# Reshaping a minibinder against a SecB-like chaperone

The target is a SecB-like chaperone from Propionibacteriaceae, or possibly one domain of it. Its site offers two exposed strand edges, an adjoining loop and a helical surface.

Target sequence: MSEMDLRMKAARVAGQADLRDIRTAALHAEVDFPPQPGSNLGYDLDSNFEFALPQDEGDLTVVMGQYTASLSVKEGDEKKEFARLGFTLMALYEVGTPQGDAFSHEELEAFVRTSGQFALYPYARETMSMLTTRLGVPNLTLPVLRVALDKDEVQRALD

Starting binder, 71 residues: GKRHYEYIKPGEEGASDDPSVPRTKEVIEDPDPNIPYVNEYDMMFFDYLLATGLASPKEAIRILLELHARQ

The binder's first strand pairs with target L41–S47 and its third with target V147–L149. Its two helices lie against target M4, R7, M8, F118, V154 and L158. Nothing here was measured: structures and outcomes alike are computed predictions. Each variant makes swaps in the working design, the best binder so far, and is compared with it.

## Variant 1

M43→E + L64→R is predicted to be neutral for binding. In the first helix, E43 keeps methionine's contacts with target F118 and V147 and forms a salt bridge to target R7. In the second, R64 pairs with target E3. Each also sits near a like charge, E43 by target E3 and R64 by target R7, which may cancel the gains. Neither swap is kept.

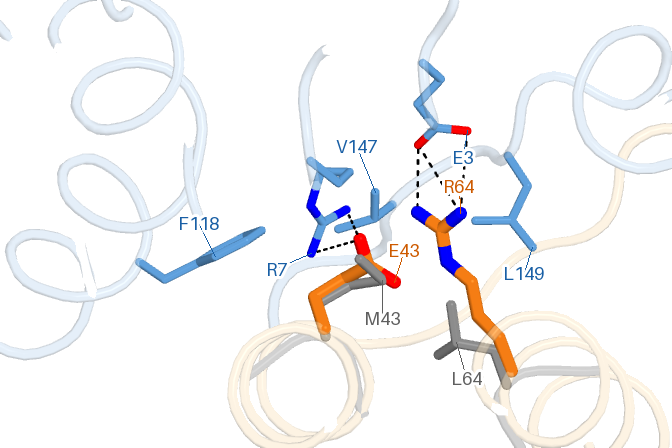
M43→E + L64→R near target E3, R7, F118, V147 and L149, with old side chains gray, new ones orange and target residues blue. Dashes in these pictures mark polar contacts in a single prediction; the text follows the consensus of the predictions, so the two can differ.

## Variant 2

Carrying N34→L + N39→D, the binder is expected to bind like the working design, which stays. Loop residue N34 only grazes target K151, and leucine finds no lasting partner. On the third strand, D39 remains against target V144 and reaches target R146, without evident benefit.

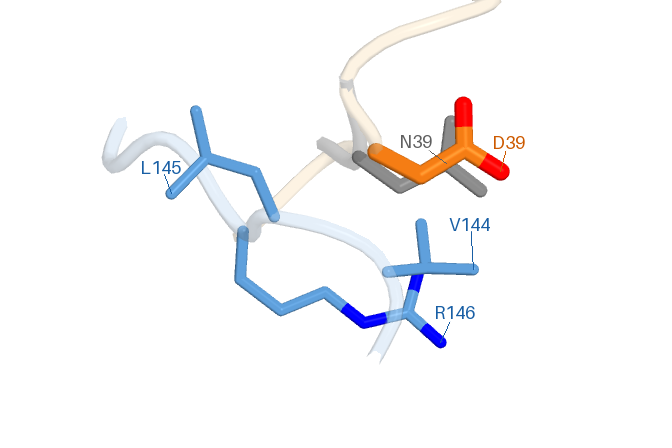
N39→D beside target V144, L145 and R146.

## Variant 3

Predicted affinity after Y7→R + L50→P is reduced. Arginine preserves the first strand's backbone pairing with target L41, but loses the ring's packing against target L41 and L140 and its hydrogen bond to the target P138 backbone. Binder T24 also leaves target Y43. L50 has little contact to lose, though proline could strain its helix, so either swap may be responsible.

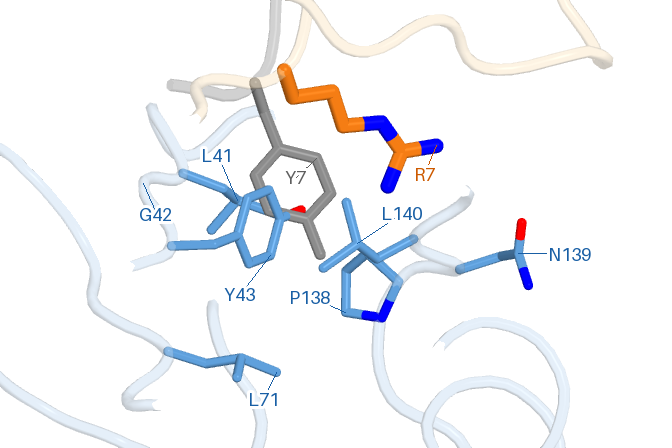
Y7→R among target L41, Y43, P138 and L140.

## Variant 4

After M43→T + F46→Q, the modelled binder holds on about as tightly as the working design, and the swaps are dropped. T43 still meets target F118 and V147, while Q46 trades packing against target M4 and R7 for a hydrogen bond to that arginine. The second helix loses some hydrophobic contacts, perhaps offset by a new salt bridge from binder D32 to target K151.

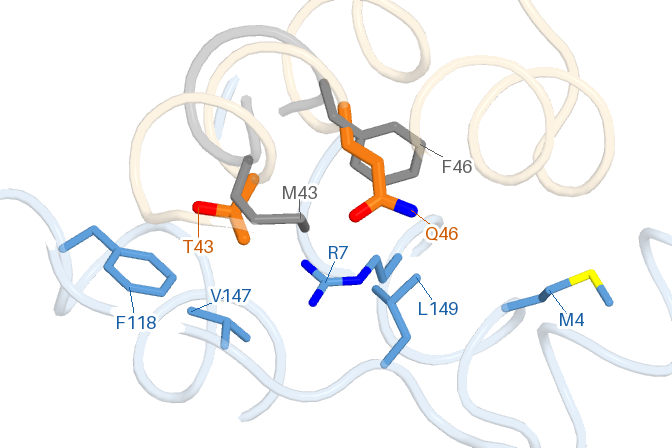
M43→T + F46→Q with target M4, R7, F118 and V147.

## Variant 5

P36→L + S56→P is predicted to stabilize binding greatly, and becomes the working design. L36 keeps the backbone pairing with target L149, and the preceding loop now engages: the P33 and N34 backbones bond to target K151, and N34 also bonds to target D150. Removing proline plausibly lets the strand pairing extend. P56 makes no stable contact but could stiffen its own loop, so the credit cannot be divided.

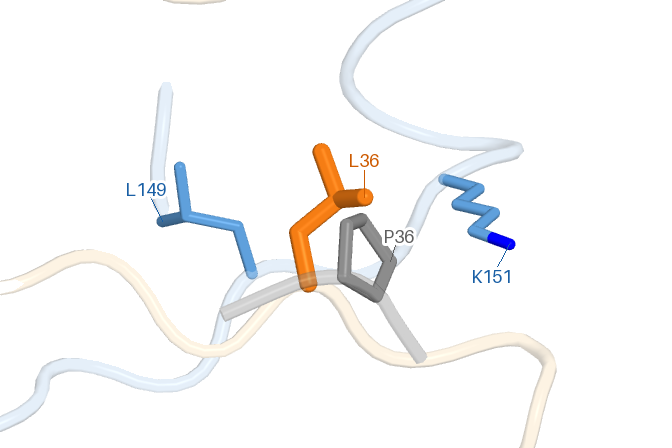
P36→L beside target L149 and K151.

## Variant 6

With N39→D + H68→N, computed binding matches the working design, so neither is adopted. D39 settles more closely against target V144, while position 68 stays clear of the target with either side chain. A few contacts elsewhere lapse at no apparent net cost.

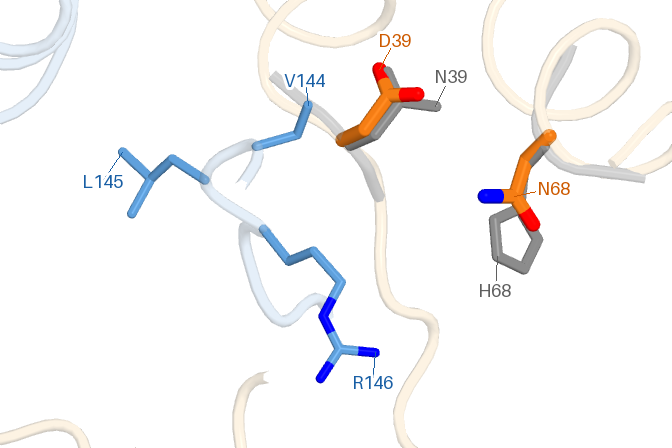
N39→D + H68→N, with target V144, L145 and R146.

## Variant 7

Predicted affinity after G1→N + T24→V is essentially unchanged, and the working design stands. Position 1 pairs with target S47 through its backbone, which asparagine does as well as glycine. On the second strand, valine gives up threonine's hydrogen bond to target Y43 but keeps the packing and adds target P143, possibly an even trade.

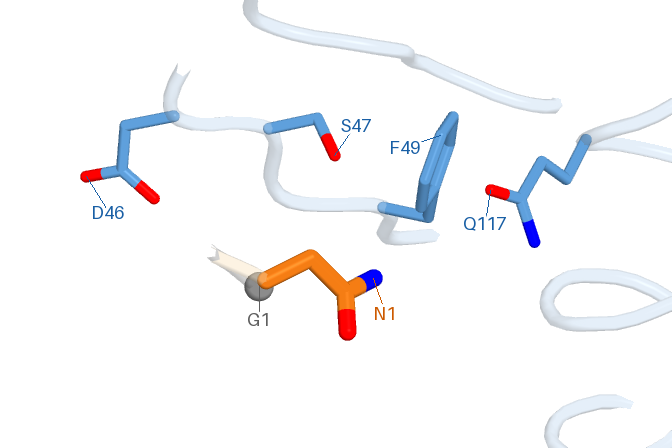
G1→N near target D46, S47, F49 and Q117.

## Variant 8

After E6→Y + L64→I + L65→V, the binder is predicted to hold on more loosely. Tyrosine cannot replace the salt bridge from E6 to target K74 and merely skims target L41 and G42. I64 remains marginal at target L149, while the shorter V65 draws back from target V154. Both the lost charge pair and the thinner packing could matter.

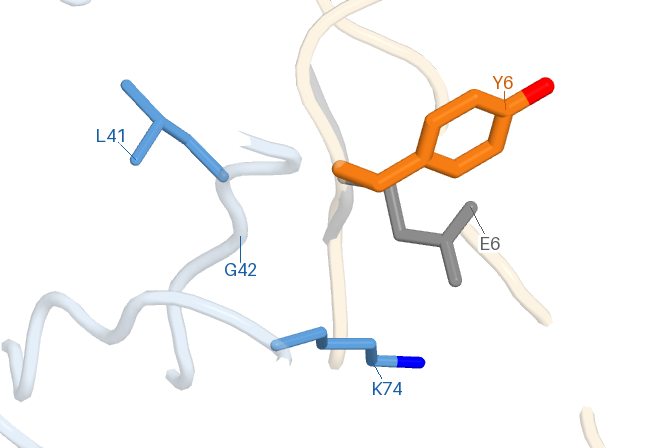
E6→Y near target L41, G42 and K74.

## Variant 9

E26→Y + N39→Y is computed to destabilize binding. Both rings lie against target R146, and Y39 also meets target V144, but the salt bridge from E26 on the second strand to that arginine is gone. So is the hydrogen bond from T24 to target Y43. Extra aromatic surface seems a poor exchange for these polar contacts.

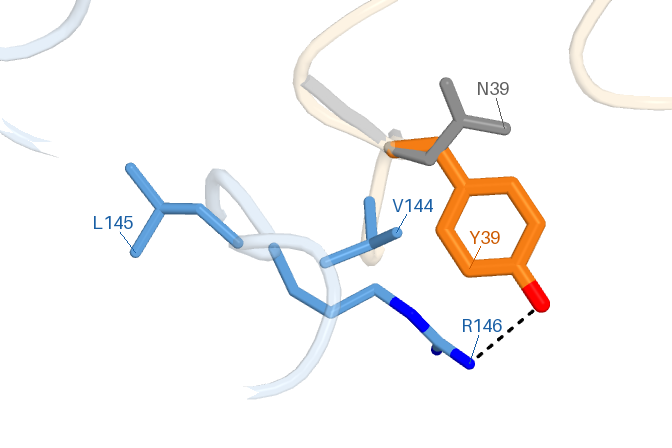
N39→Y beside target V144, L145 and R146.

## Variant 10

Carrying R3→I + M43→R + L50→I, the binder is expected to bind far worse. The start of the first strand comes unpaired, with position 3 losing target L45 and G1 losing target S47. R43 brings a positive charge beside target R7 and gives up methionine's contacts with target V147 and L149. I50 keeps target A11 but loses target M8. Any of these could contribute.

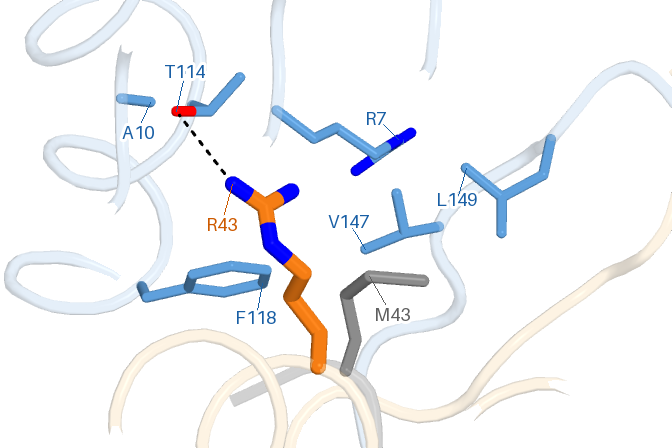
M43→R among target R7, F118, V147 and L149.

## Variant 11

Modelled affinity falls after Y7→Q + L64→E. Glutamine stays paired with target L41 but loses tyrosine's contacts with target Y43, P138 and L140, and T24 again parts from target Y43. E64 forfeits only a glancing contact with target L149. The resemblance to variant 3 points toward the missing ring, though neither variant isolates it.

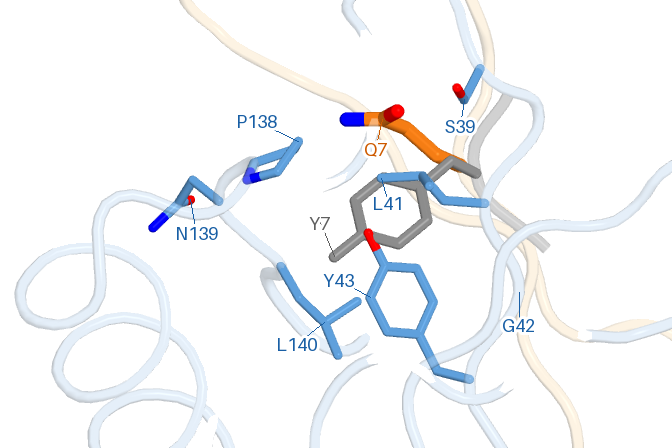
Y7→Q among target L41, Y43, P138 and L140.

## Variant 12

After D17→E + N39→D + E40→K, the binder is predicted to hold on more tightly, and all three swaps enter the working design. At the start of the first helix, K40 retains the backbone pairing with target L145 and donates a hydrogen bond to the target F118 backbone. It also abandons glutamate's salt bridge to target R125, so the contacts do not readily explain the gain. Loop residue E17 has no regular partner, and D39, against target V144, appeared in two neutral variants. That makes K40 the likeliest contributor, but only by inference.

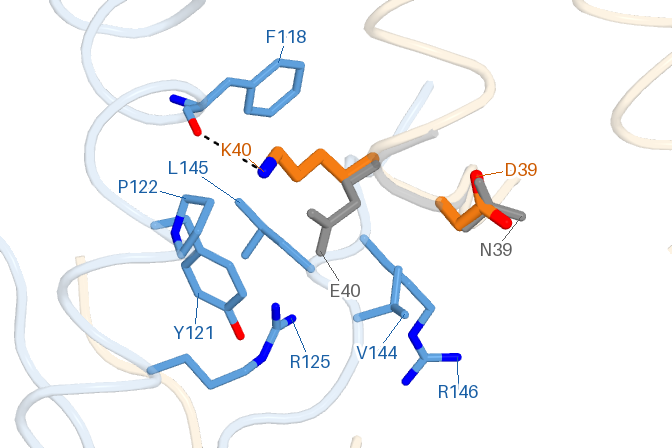
E40→K + N39→D with target F118, Y121, R125, V144 and L145.

## Variant 13

Y7→F + K58→I is predicted to weaken binding. Phenylalanine keeps most of the ring contacts but has no hydroxyl to offer the target P138 backbone. In the second helix, I58 loses lysine's hydrogen bond to the target D159 backbone and only brushes target L158. Either polar group may be missed.

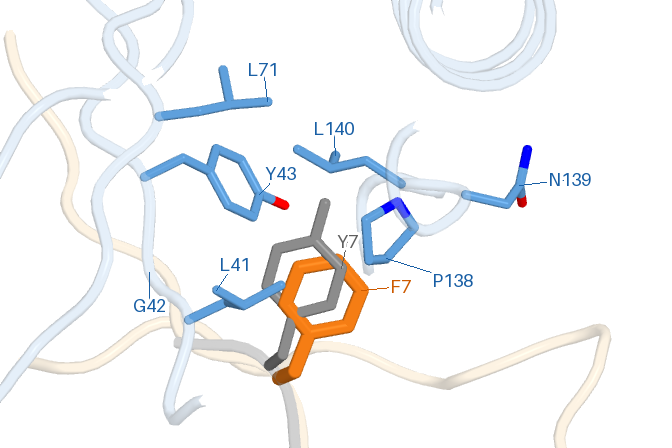
Y7→F among target L41, Y43, P138, N139 and L140.

## Variant 14

With K40→L + A51→G, the modelled binder binds worse than the working design. Leucine adds contact with target Y121 but cannot make lysine's hydrogen bond to target F118. Glycine removes the methyl group resting on target A14 and may also loosen the first helix.

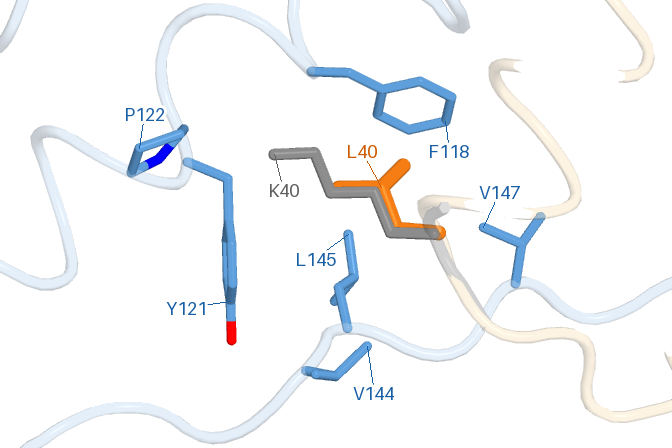
K40→L near target F118, Y121 and L145.

## Variant 15

Expected affinity after G1→H + A51→L is lower. H1 stays paired with target S47 and adds a backbone hydrogen bond to target D46. L51, despite its size, makes only fleeting contact with target A11, A14 and G15, and neighbouring L50 shifts from target A11 to target R7. The larger side chain may be nudging the helix out of its seat.

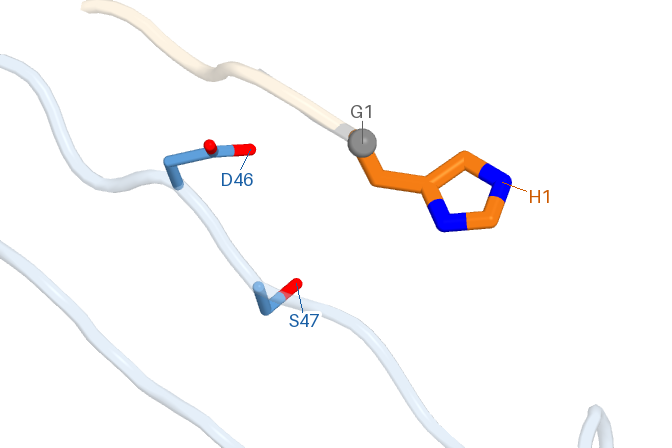
G1→H beside target D46 and S47.

## Variant 16

After V38→R + A51→M + I61→Y, the predicted grip is far looser. R38 keeps its backbone pairing with target V147 but loses valine's hydrophobic contact with target L149. M51 adds target G15 and Y61 adds target E3 and V154, yet M43 leaves target R7 and F46 leaves target M4. The added bulk may disturb how the helices fit.

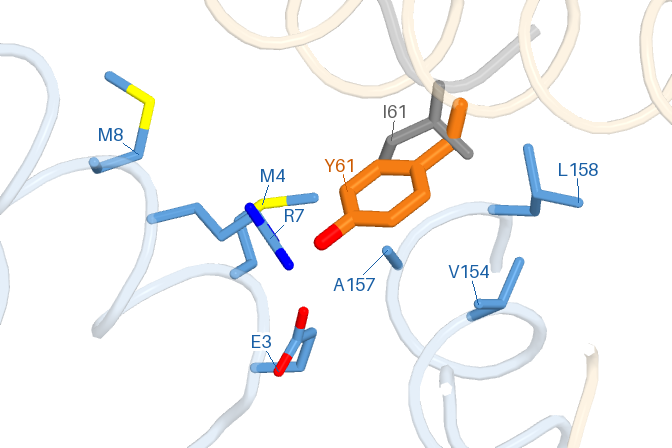
I61→Y among target E3, M4, V154, A157 and L158.

## Variant 17

M44→P + P57→E + I61→F is computed to be strongly destabilizing for binding. The original side chains make hydrophobic contacts: M44 with target F118, P57 with target M8, and I61 with target M4, A157 and L158. The variant cannot be placed reliably on the target, leaving no new contacts to interpret. Proline within a helix, charge against methionine and a bulky ring are all possible causes.

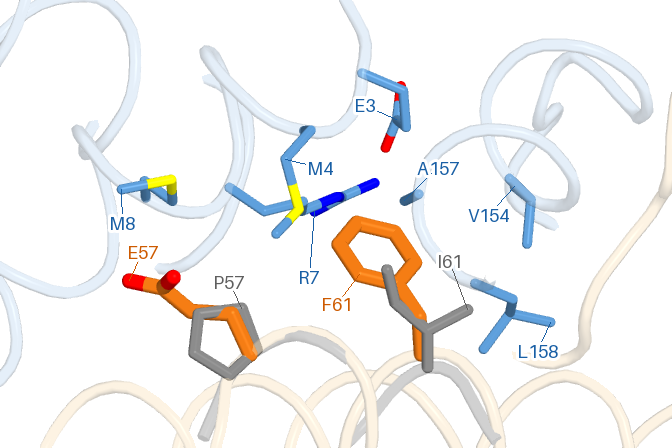
I61→F + P57→E, with target M4, M8, A157 and L158.

## Variant 18

Carrying Y5→F + E26→L + L36→W, the binder is predicted to bind far worse. F5 keeps its contacts with target Y43, L45 and P143, and W36 adds target V154, but L26 loses the salt bridge to target R146. Binder residues 1–3 also lose contacts with target L45–S47, echoing variant 10. The local contacts do not reveal which swap causes that fraying.

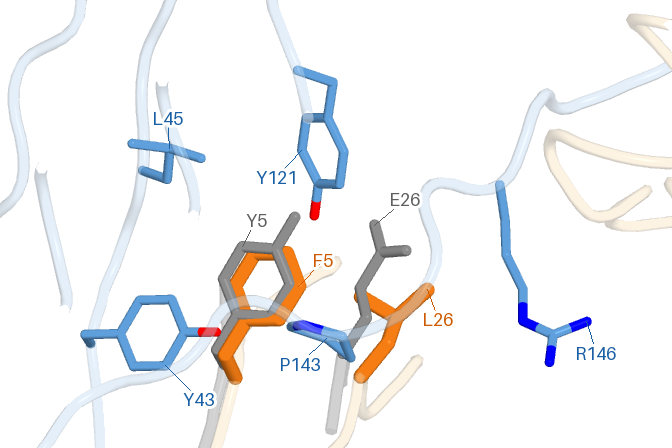
Y5→F + E26→L with target Y43, L45, P143 and R146.

## The final design

The best design is variant 12, which carries D17→E + P36→L + N39→D + E40→K + S56→P relative to the start. It is predicted to bind far better than the starting binder, and its interface is modelled with confidence.

Final sequence: GKRHYEYIKPGEEGASEDPSVPRTKEVIEDPDPNILYVDKYDMMFFDYLLATGLAPPKEAIRILLELHARQ

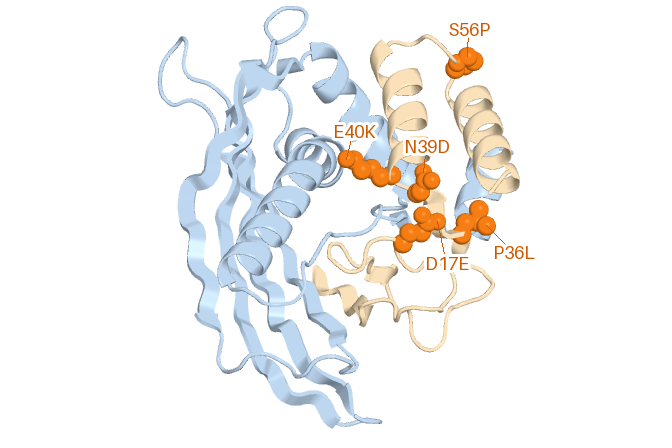
The final complex, with the target pale blue, the binder pale orange and side chains that differ from the start as orange spheres.

## What this target wants

The predictions favor a binder that pairs with both strand edges, through positions 1–7 along target L41–S47 and positions 34–40 along target L145–K151. Because swaps always came in groups, individual side-chain preferences remain inferences.

On the first edge, the favored designs keep R3, an aromatic ring at position 5, and tyrosine at 7, which supplies both packing and a hydroxyl. Acidic residues at 6 and 26 answer target K74 and R146. On the second edge, the predictions prefer leucine at 36, introduced with P56, a compact hydrophobic residue at 38, and lysine at 40, introduced with E17 and D39. The helices do well with nonpolar M43, M44, L50, P57, I61 and L65, a small alanine at 51, and K58 reaching the target's end.

The changes to avoid are those seen with weaker predicted binding: fraying the first strand, replacing Y7, removing the acids at 6 or 26, putting a positive charge at 43 beside target R7, adding bulk at 38, 51 or 61, and placing proline or glycine within the first helix. Extra contacts alone are no guarantee, since several variants gain them and fare no better.